# Substitutions in a minibinder against a PqqD family protein

The target is a PqqD family protein from Lentisphaerota.

Target sequence: MNLFGNIVKSSSIDRSAALNACPIRTNAVKVEEKKEKVYVTVLFQRPKWQRWLGAEEECRRSFGLDKYGAEVYHACDGDTPVRKIVDKFARNHKLSIAEAEMSVSTFIQTLLIKGLIVMEVQKK

Starting binder: QSRYELYLRLAKKIAKIAQKEFEEELEEEEEEEEEYEFFALGAAIMAYRMLNNMSSEELEEFLASN

Here is the predicted structure of the unmutated complex.
Amino acid sequence: MNLFGNIVKSSSIDRSAALNACPIRTNAVKVEEKKEKVYVTVLFQRPKWQRWLGAEEECRRSFGLDKYGAEVYHACDGDTPVRKIVDKFARNHKLSIAEAEMSVSTFIQTLLIKGLIVMEVQKK
Amino acid sequence: QSRYELYLRLAKKIAKIAQKEFEEELEEEEEEEEEYEFFALGAAIMAYRMLNNMSSEELEEFLASN
């Protein structure tokens, strides 16, 4: 429900740490590029309570990203801080830094919650 | 209505349009076996561009259209 376009009202005291973290794509079962969109399928283990309701232990979750989301997803290479991803996105699409930060950071948080990326913190 | 609330209304409508496009593409590709979730980051970009370049009257006309 709360995908894109949500405001920064859930900002944390760790905002600076989040901007310095380097997201990295998780291993996907399938990644297909079609008409500038990217379709990603991942596997993850269901929580025990879902298995008690009869769900299988592993599940496939499939996602479609538009060309803008694909750009950000591919930038998640483990070596690029979120701040740099935001700055480049702003330049590429003529957004203010504030607009790009809100859009891209929210999207990255969504990718993290859905299991498409993980975060590594760079101390330096 | 605040600028943020207007942004959310715009982004949501644009995202619904994008959702239909994703669904149509997958129907033609016989991808009915998998449940997909779609993310249209472009909806956020478009909503900002509309807010920055369109009048209040134009924005409400867009939101009222179907």

All structures and binding effects here are computed, so however reasonable they look, none has been measured.

## L26F and F39L

Binder Leu26 rests on target Tyr39, while Phe39, in the binder's strand, packs against target Phe63, Leu65, Phe107, Thr110 and Lys114. The design ranks lower than the start. The pose shifts, Phe26 finds no stable partner, and Leu39 loses Lys114. Either substitution could be responsible.

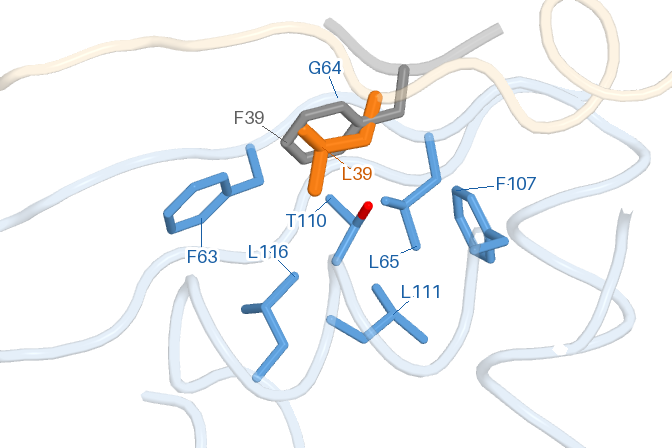
F39L near target Phe63, Leu65 and Phe107, with the old side chain gray, the new one orange and target residues blue. Only one of the repeated predictions is pictured each time, with dashes for its possible hydrogen bonds; a bond that most other predictions lack is treated as absent in the text.

## E29D, F38Y, F39L and L41F

Binder Glu29 forms a salt bridge with target Lys34, Phe38 touches target Gly64, and Phe39 fills its hydrophobic patch. Leu41, in the binder's second helix, sits among target Tyr68, Gly69, Phe89, Ser103 and Phe107. The predicted effect is strongly negative. The shorter Asp29 drops the bridge, and Leu39 loses a backbone hydrogen bond to target Asp66. Tyr38 and Phe41 touch more of the target, but the pose moves, perhaps because a ring crowds the pocket around position 41.

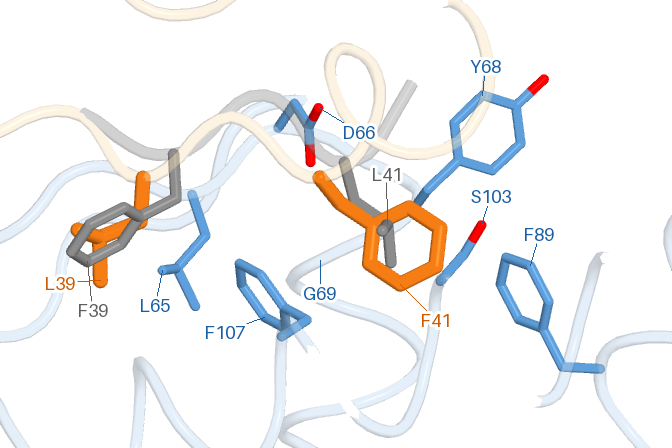
F39L and L41F with target Leu65, Tyr68, Phe89 and Phe107.

## L8N and E25R

In the binder's first helix, Leu8 has no regular target contact, while Glu25 pairs with target Lys37 and hydrogen-bonds to target Tyr39. This design underperforms badly in silico. Arg25 keeps the hydrogen bond but puts a positive charge where the salt bridge was. Asn8, still off the interface, may also weaken the helix.

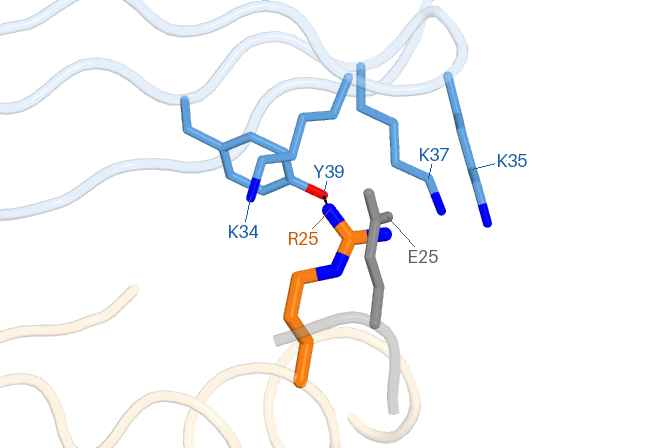
E25R beside target Lys37 and Tyr39.

## E34Q and E37A

Binder Glu34, in a loop, engages target Arg60 and Ser62. Glu37 pairs its backbone with target Ser62 and Gly64 and its charge with target Lys114. Replacing both is predicted to impair binding severely. No reliable pose emerges, so the explanation is a guess: two acids facing basic residues disappear together.

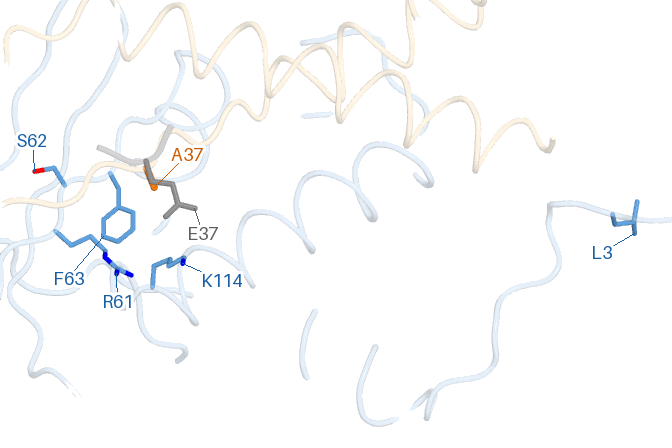
E37A near target Arg61, Phe63 and Lys114.

## F22I, E31L, E34L and Y48K

Binder Phe22 lies against target Lys37, Tyr39 and Gly64 through Asp66. Glu31 and Glu34 bridge to target Lys34 and Arg60 respectively, and Tyr48 leans on target Glu99. The design ranks far lower, and its placement is uncertain. Leucine cannot form either salt bridge, though losing the rings could matter as much.

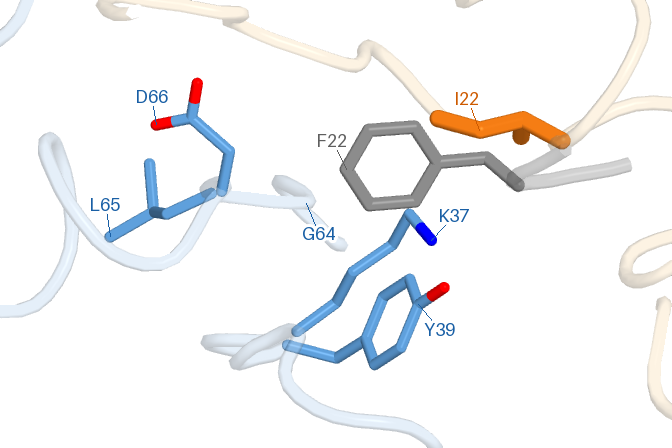
F22I with target Lys37, Tyr39 and Leu65.

## F22Y and Y36T

Both old binder rings touch target Tyr39, with Tyr36 also covering target Ser62 and Phe63. The predicted effect is heavily negative, with no trustworthy complex to inspect. Threonine may be too small to cover that strand surface, or the added hydroxyl at 22 may fit poorly.

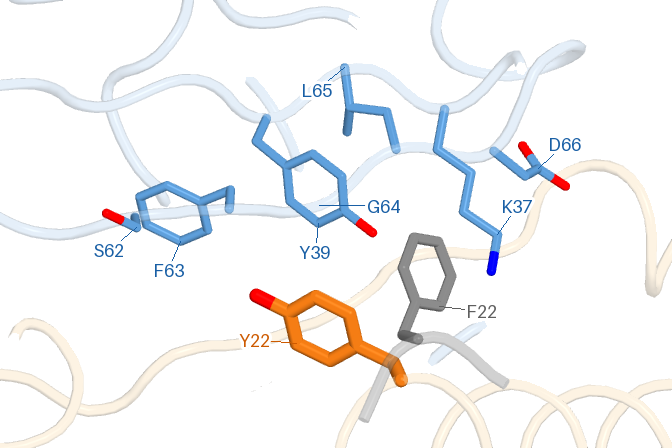
F22Y near target Lys37, Tyr39 and Asp66.

## Y7D, E25D, E34R and I45M

Binder Tyr7 has no consistent partner, Glu25 and Glu34 pair with target Lys37 and Arg60, and Ile45 packs against target Tyr68, Phe89 and Leu95. In silico, the combination underperforms by a wide margin. With the pose unresolved, no culprit can be identified, although aspartate favors helices less than either residue it replaces.

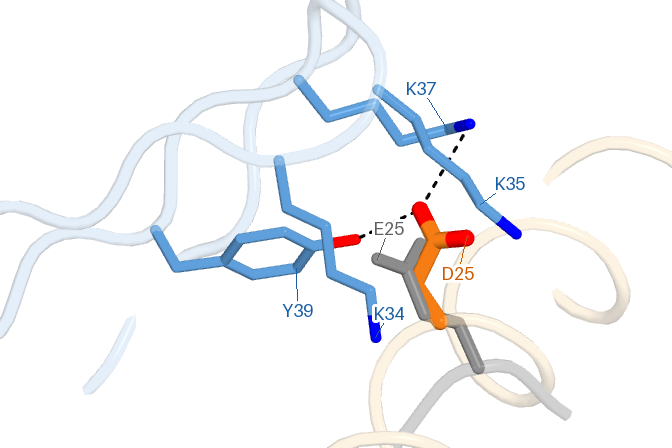
E25D beside target Lys34, Lys37 and Tyr39.

## Y4F and G42D

Binder Tyr4 makes no lasting target contact, and Gly42 hydrogen-bonds through its backbone to target Asp66. These substitutions are predicted to impair binding greatly. Phe4 only grazes target Met102. Asp42 keeps the backbone bond and touches target Tyr68, but the pose shifts, plausibly because a new acid sits so near Asp66.

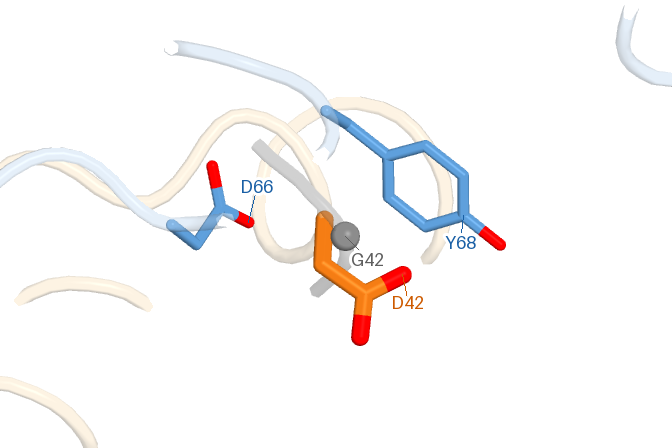
G42D next to target Asp66 and Tyr68.

## E37G, A40F, L41K and R49K

Binder Glu37 lines the target's strand, Ala40 brushes target Asp66, Leu41 occupies the pocket by target Phe107, and Arg49 hydrogen-bonds to the backbone of target His93. The result ranks much lower and has no dependable pose. Lysine in a hydrophobic pocket is a likely liability, as is flexible glycine in a paired strand.

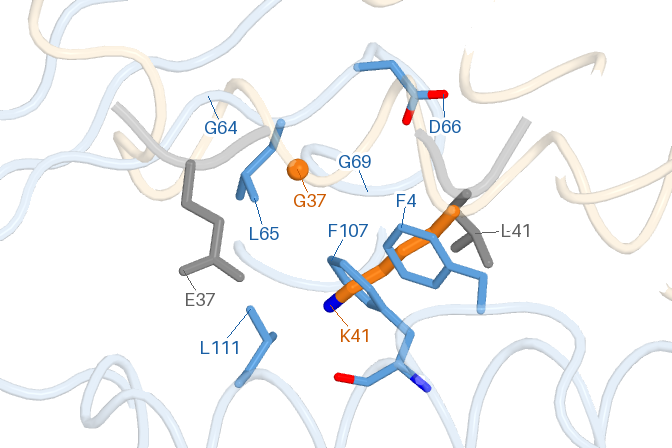
L41K and E37G overlaid on the earlier design's pose, with target Gly64, Leu65 and Phe107.

## F38Y and Y48F

Binder Phe38 touches target Gly64, and Tyr48 touches target Glu99. Here the predicted effect is positive, and both substitutions carry forward into the best design so far. Tyr38 adds target Lys37 and Asp66, polar neighbors that may suit its hydroxyl. The less polar Phe48 adds target Met102, which binder Tyr4 and Tyr7 now reach too. Either substitution, or both, could supply the gain.

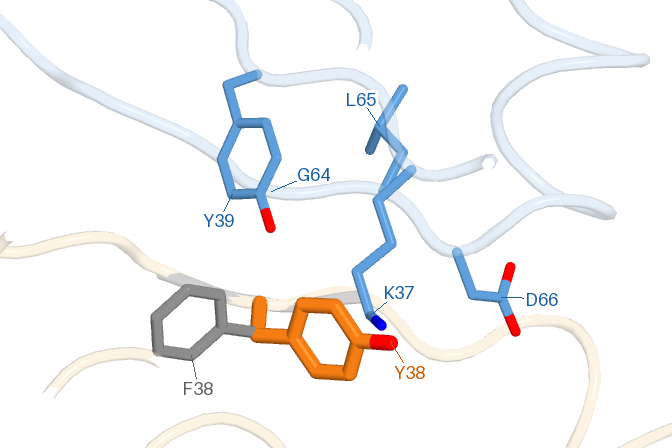
F38Y among target Lys37, Gly64 and Asp66.

## A44N and F48Y

Binder Ala44 now contacts target Phe4, and Phe48 rests on target Glu99 and Met102. The pair ranks lower than the best design so far. Asn44 hydrogen-bonds to the backbone of target Ser103 and Tyr48 adds target Ala98, but binder Ile45 loses target His93 and Leu95. Restoring the hydroxyl at 48 may be the cost, though it is not tested alone.

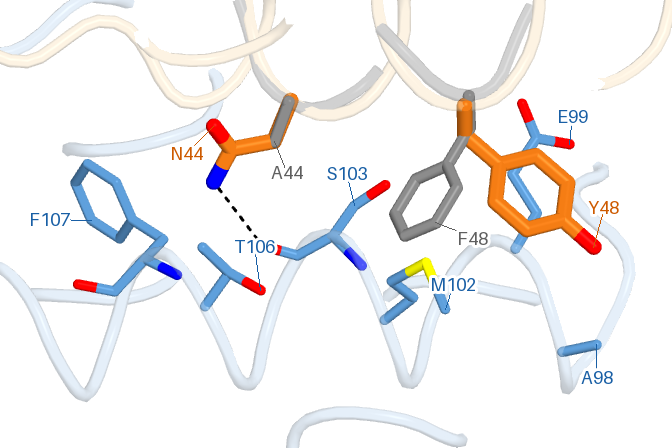
F48Y and A44N with target Glu99, Met102 and Ser103, the old binder overlaid on the new pose.

## Y36Q and E37D

Binder Tyr36 covers target Tyr39, Ser62 and Phe63, while Glu37 bridges to target Arg61 and Lys114. The design underperforms in silico. Gln36 merely skims Ser62, and Asp37 keeps the strand pairing and Lys114 but loses Arg61. Less aromatic surface and a shorter reach are both plausible causes.

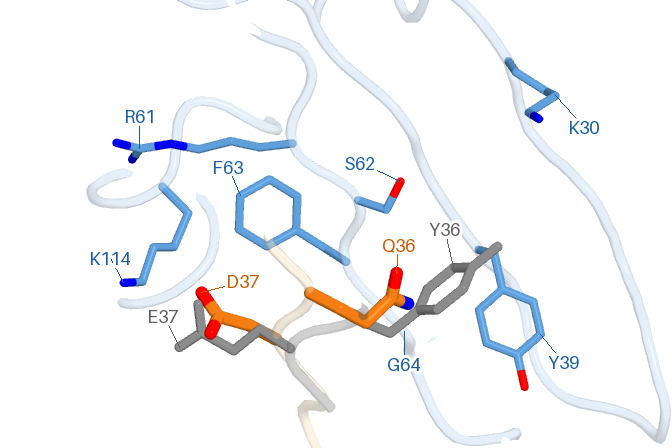
E37D and Y36Q with target Tyr39, Arg61, Phe63 and Lys114.

## Y7F, F39L, A40P and A44N

Binder Tyr7 touches target Met102, Phe39 sits in the patch by target Phe63 and Phe107, Ala40 lightly meets the target's Asp66 and N-terminus, and Ala44 contacts target Phe4. Together the substitutions are predicted to improve binding, and all four enter the best design so far.

Phe7 adds target Thr106, Pro40 packs on Asp66, and Asn44 hydrogen-bonds to target Ser103. Leu39 gives up Phe107 and its backbone bond to Asp66, while binder Leu41 extends to target Val72 and Val104. Proline may stiffen the turn into the second helix. F39L and A44N both appear in earlier designs that rank lower, so their value may depend on the accompanying substitutions.

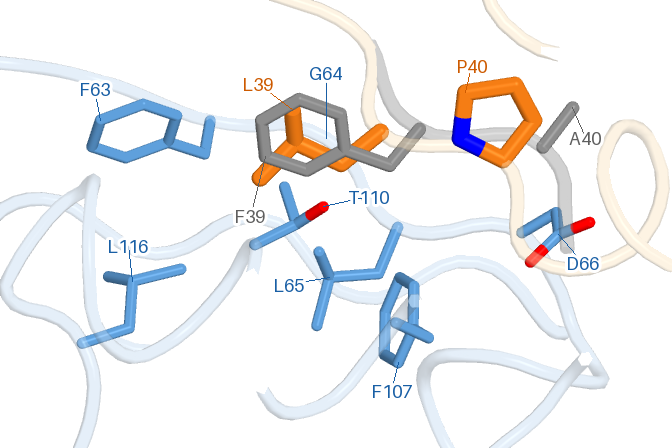
F39L and A40P near target Phe63, Leu65 and Asp66.

## L26V, E37D, Y38R and L41M

Binder Leu26 grazes target Tyr39, Glu37 bridges to target Arg61 and Lys114, Tyr38 lies by target Lys37, and Leu41 fills its pocket. The predicted effect is sharply negative, and no convincing pose is found. Arg38 might repel Lys37, while the shorter acid and the more flexible methionine could each loosen the fit.

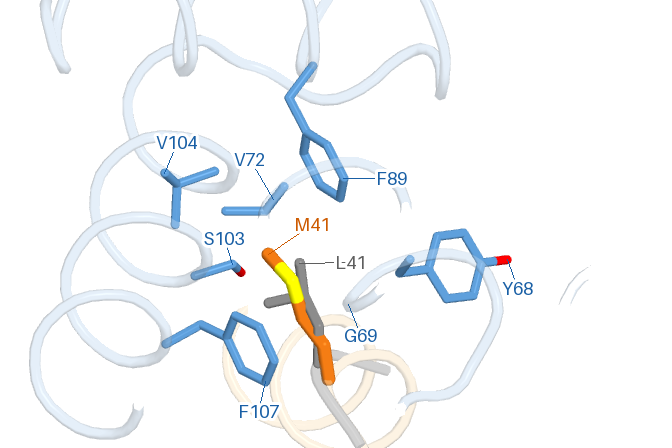
L41M among target Tyr68, Val72, Phe89 and Phe107.

## Y38F, L39I, N44A and S56E

Binder Tyr38 and Leu39 lie along the target's strand around Gly64, Asn44 bonds to target Ser103, and Ser56 is off the interface. This combination ranks lower. Phe38 keeps the old contacts, Ile39 trades target Lys114 for Phe107, and Glu56 stays clear. Ala44 loses the hydrogen bonding to Ser103, a plausible cost, and binder Tyr4 and Pro40 also lose their target contacts.

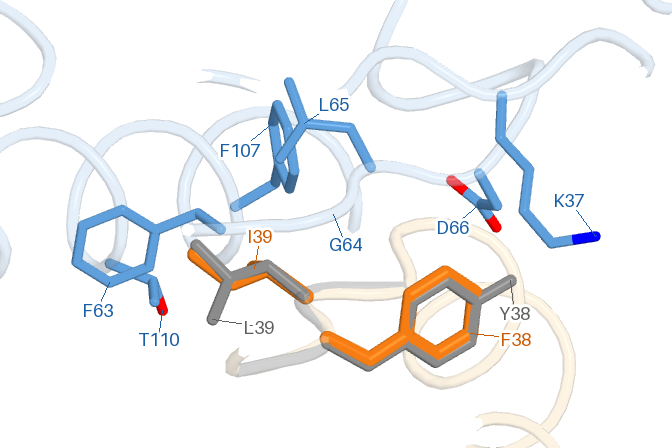
L39I and Y38F with target Lys37, Phe63, Gly64 and Phe107.

## F22M and F48W

Binder Phe22 now touches target Lys37 and Tyr39, and Phe48 covers target Ala98, Glu99 and Met102. The design ranks about level and is not carried forward. Met22 retains only a glancing contact with Tyr39, and Trp48 has the same partners as before. Both positions seem tolerant here, unless opposite effects cancel.

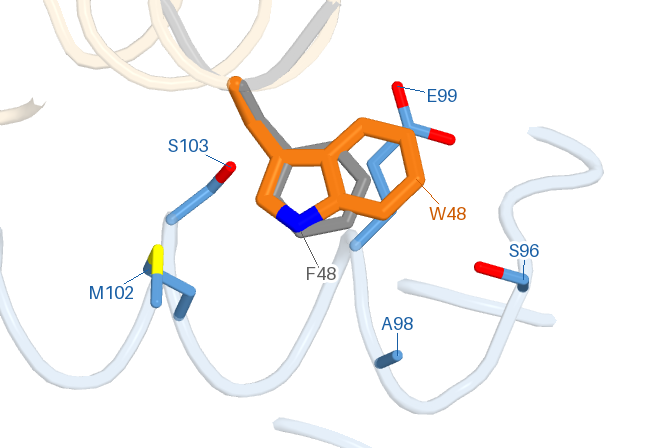
F48W against target Ala98, Glu99 and Met102.

## E34R and L39I

Binder Glu34 engages target Thr41, Arg60 and Ser62, while Leu39 packs against target Phe63, Leu65, Thr110 and Lys114. The predicted effect is roughly neutral, so neither is kept. Arg34 has no stable partner, and Ile39 again exchanges Lys114 for Phe107. The Arg60 bridge appears dispensable in this background, perhaps because a loop can move a mismatched charge away.

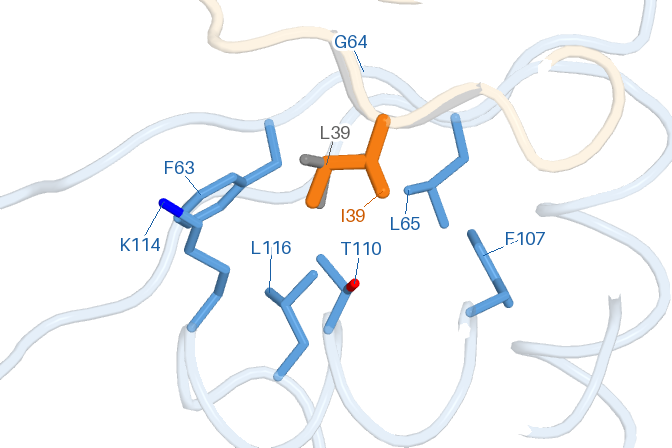
L39I with target Phe63, Leu65, Phe107 and Lys114.

## K16E, A18F, M54Y and A64D

None of these binder positions contacts the target consistently. Predicted binding is essentially unchanged, and the substitutions are not kept. The new side chains also stay off the interface, which probably explains why.

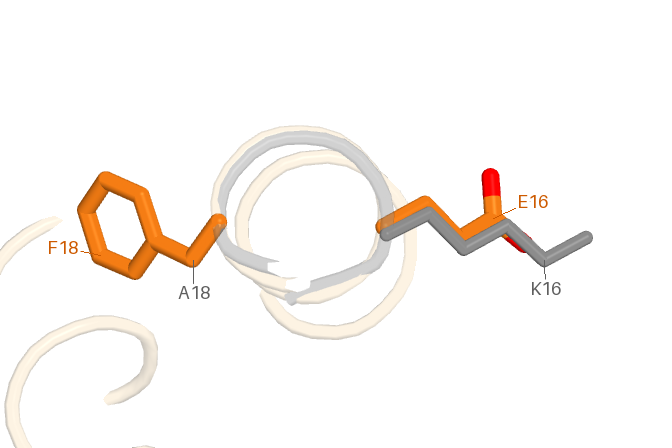
K16E and A18F, with no target residue near enough to draw.

## What the predictions favor

The best design overall carries Y7F, F38Y, F39L, A40P, A44N and Y48F. It ranks far higher than the start, with a confidently modelled interface.

Final binder: QSRYELFLRLAKKIAKIAQKEFEEELEEEEEEEEEYEYLPLGANIMAFRMLNNMSSEELEEFLASN

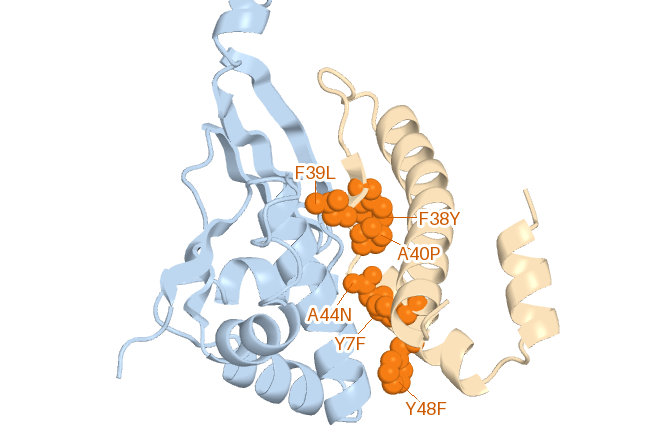
The final complex, with the target pale blue, the binder pale orange and side chains that differ from the start as orange spheres.

The predictions favor a binder strand paired with target Ser62 through Gly64, with an aromatic at binder position 36, glutamate at 37 reaching target Arg61 and Lys114, tyrosine at 38 and a hydrophobic residue at 39. Next come proline at 40, leucine at 41 in the pocket by target Phe89 and Phe107, glycine at 42 beside target Asp66, and asparagine at 44 against target Ser103. Aromatics at binder positions 4, 7 and 48 cover target Met102, and glutamates at 25 and 29 meet target lysines.

Binder positions 22, 34 and 48 allow some variation. The substitutions to avoid are those that remove Tyr36's ring, shorten or neutralize Glu37, replace Leu41, or put an acid at 42 or a base at 25. Every design containing one ranks lower, but each has other substitutions too, so these individual preferences remain inferences.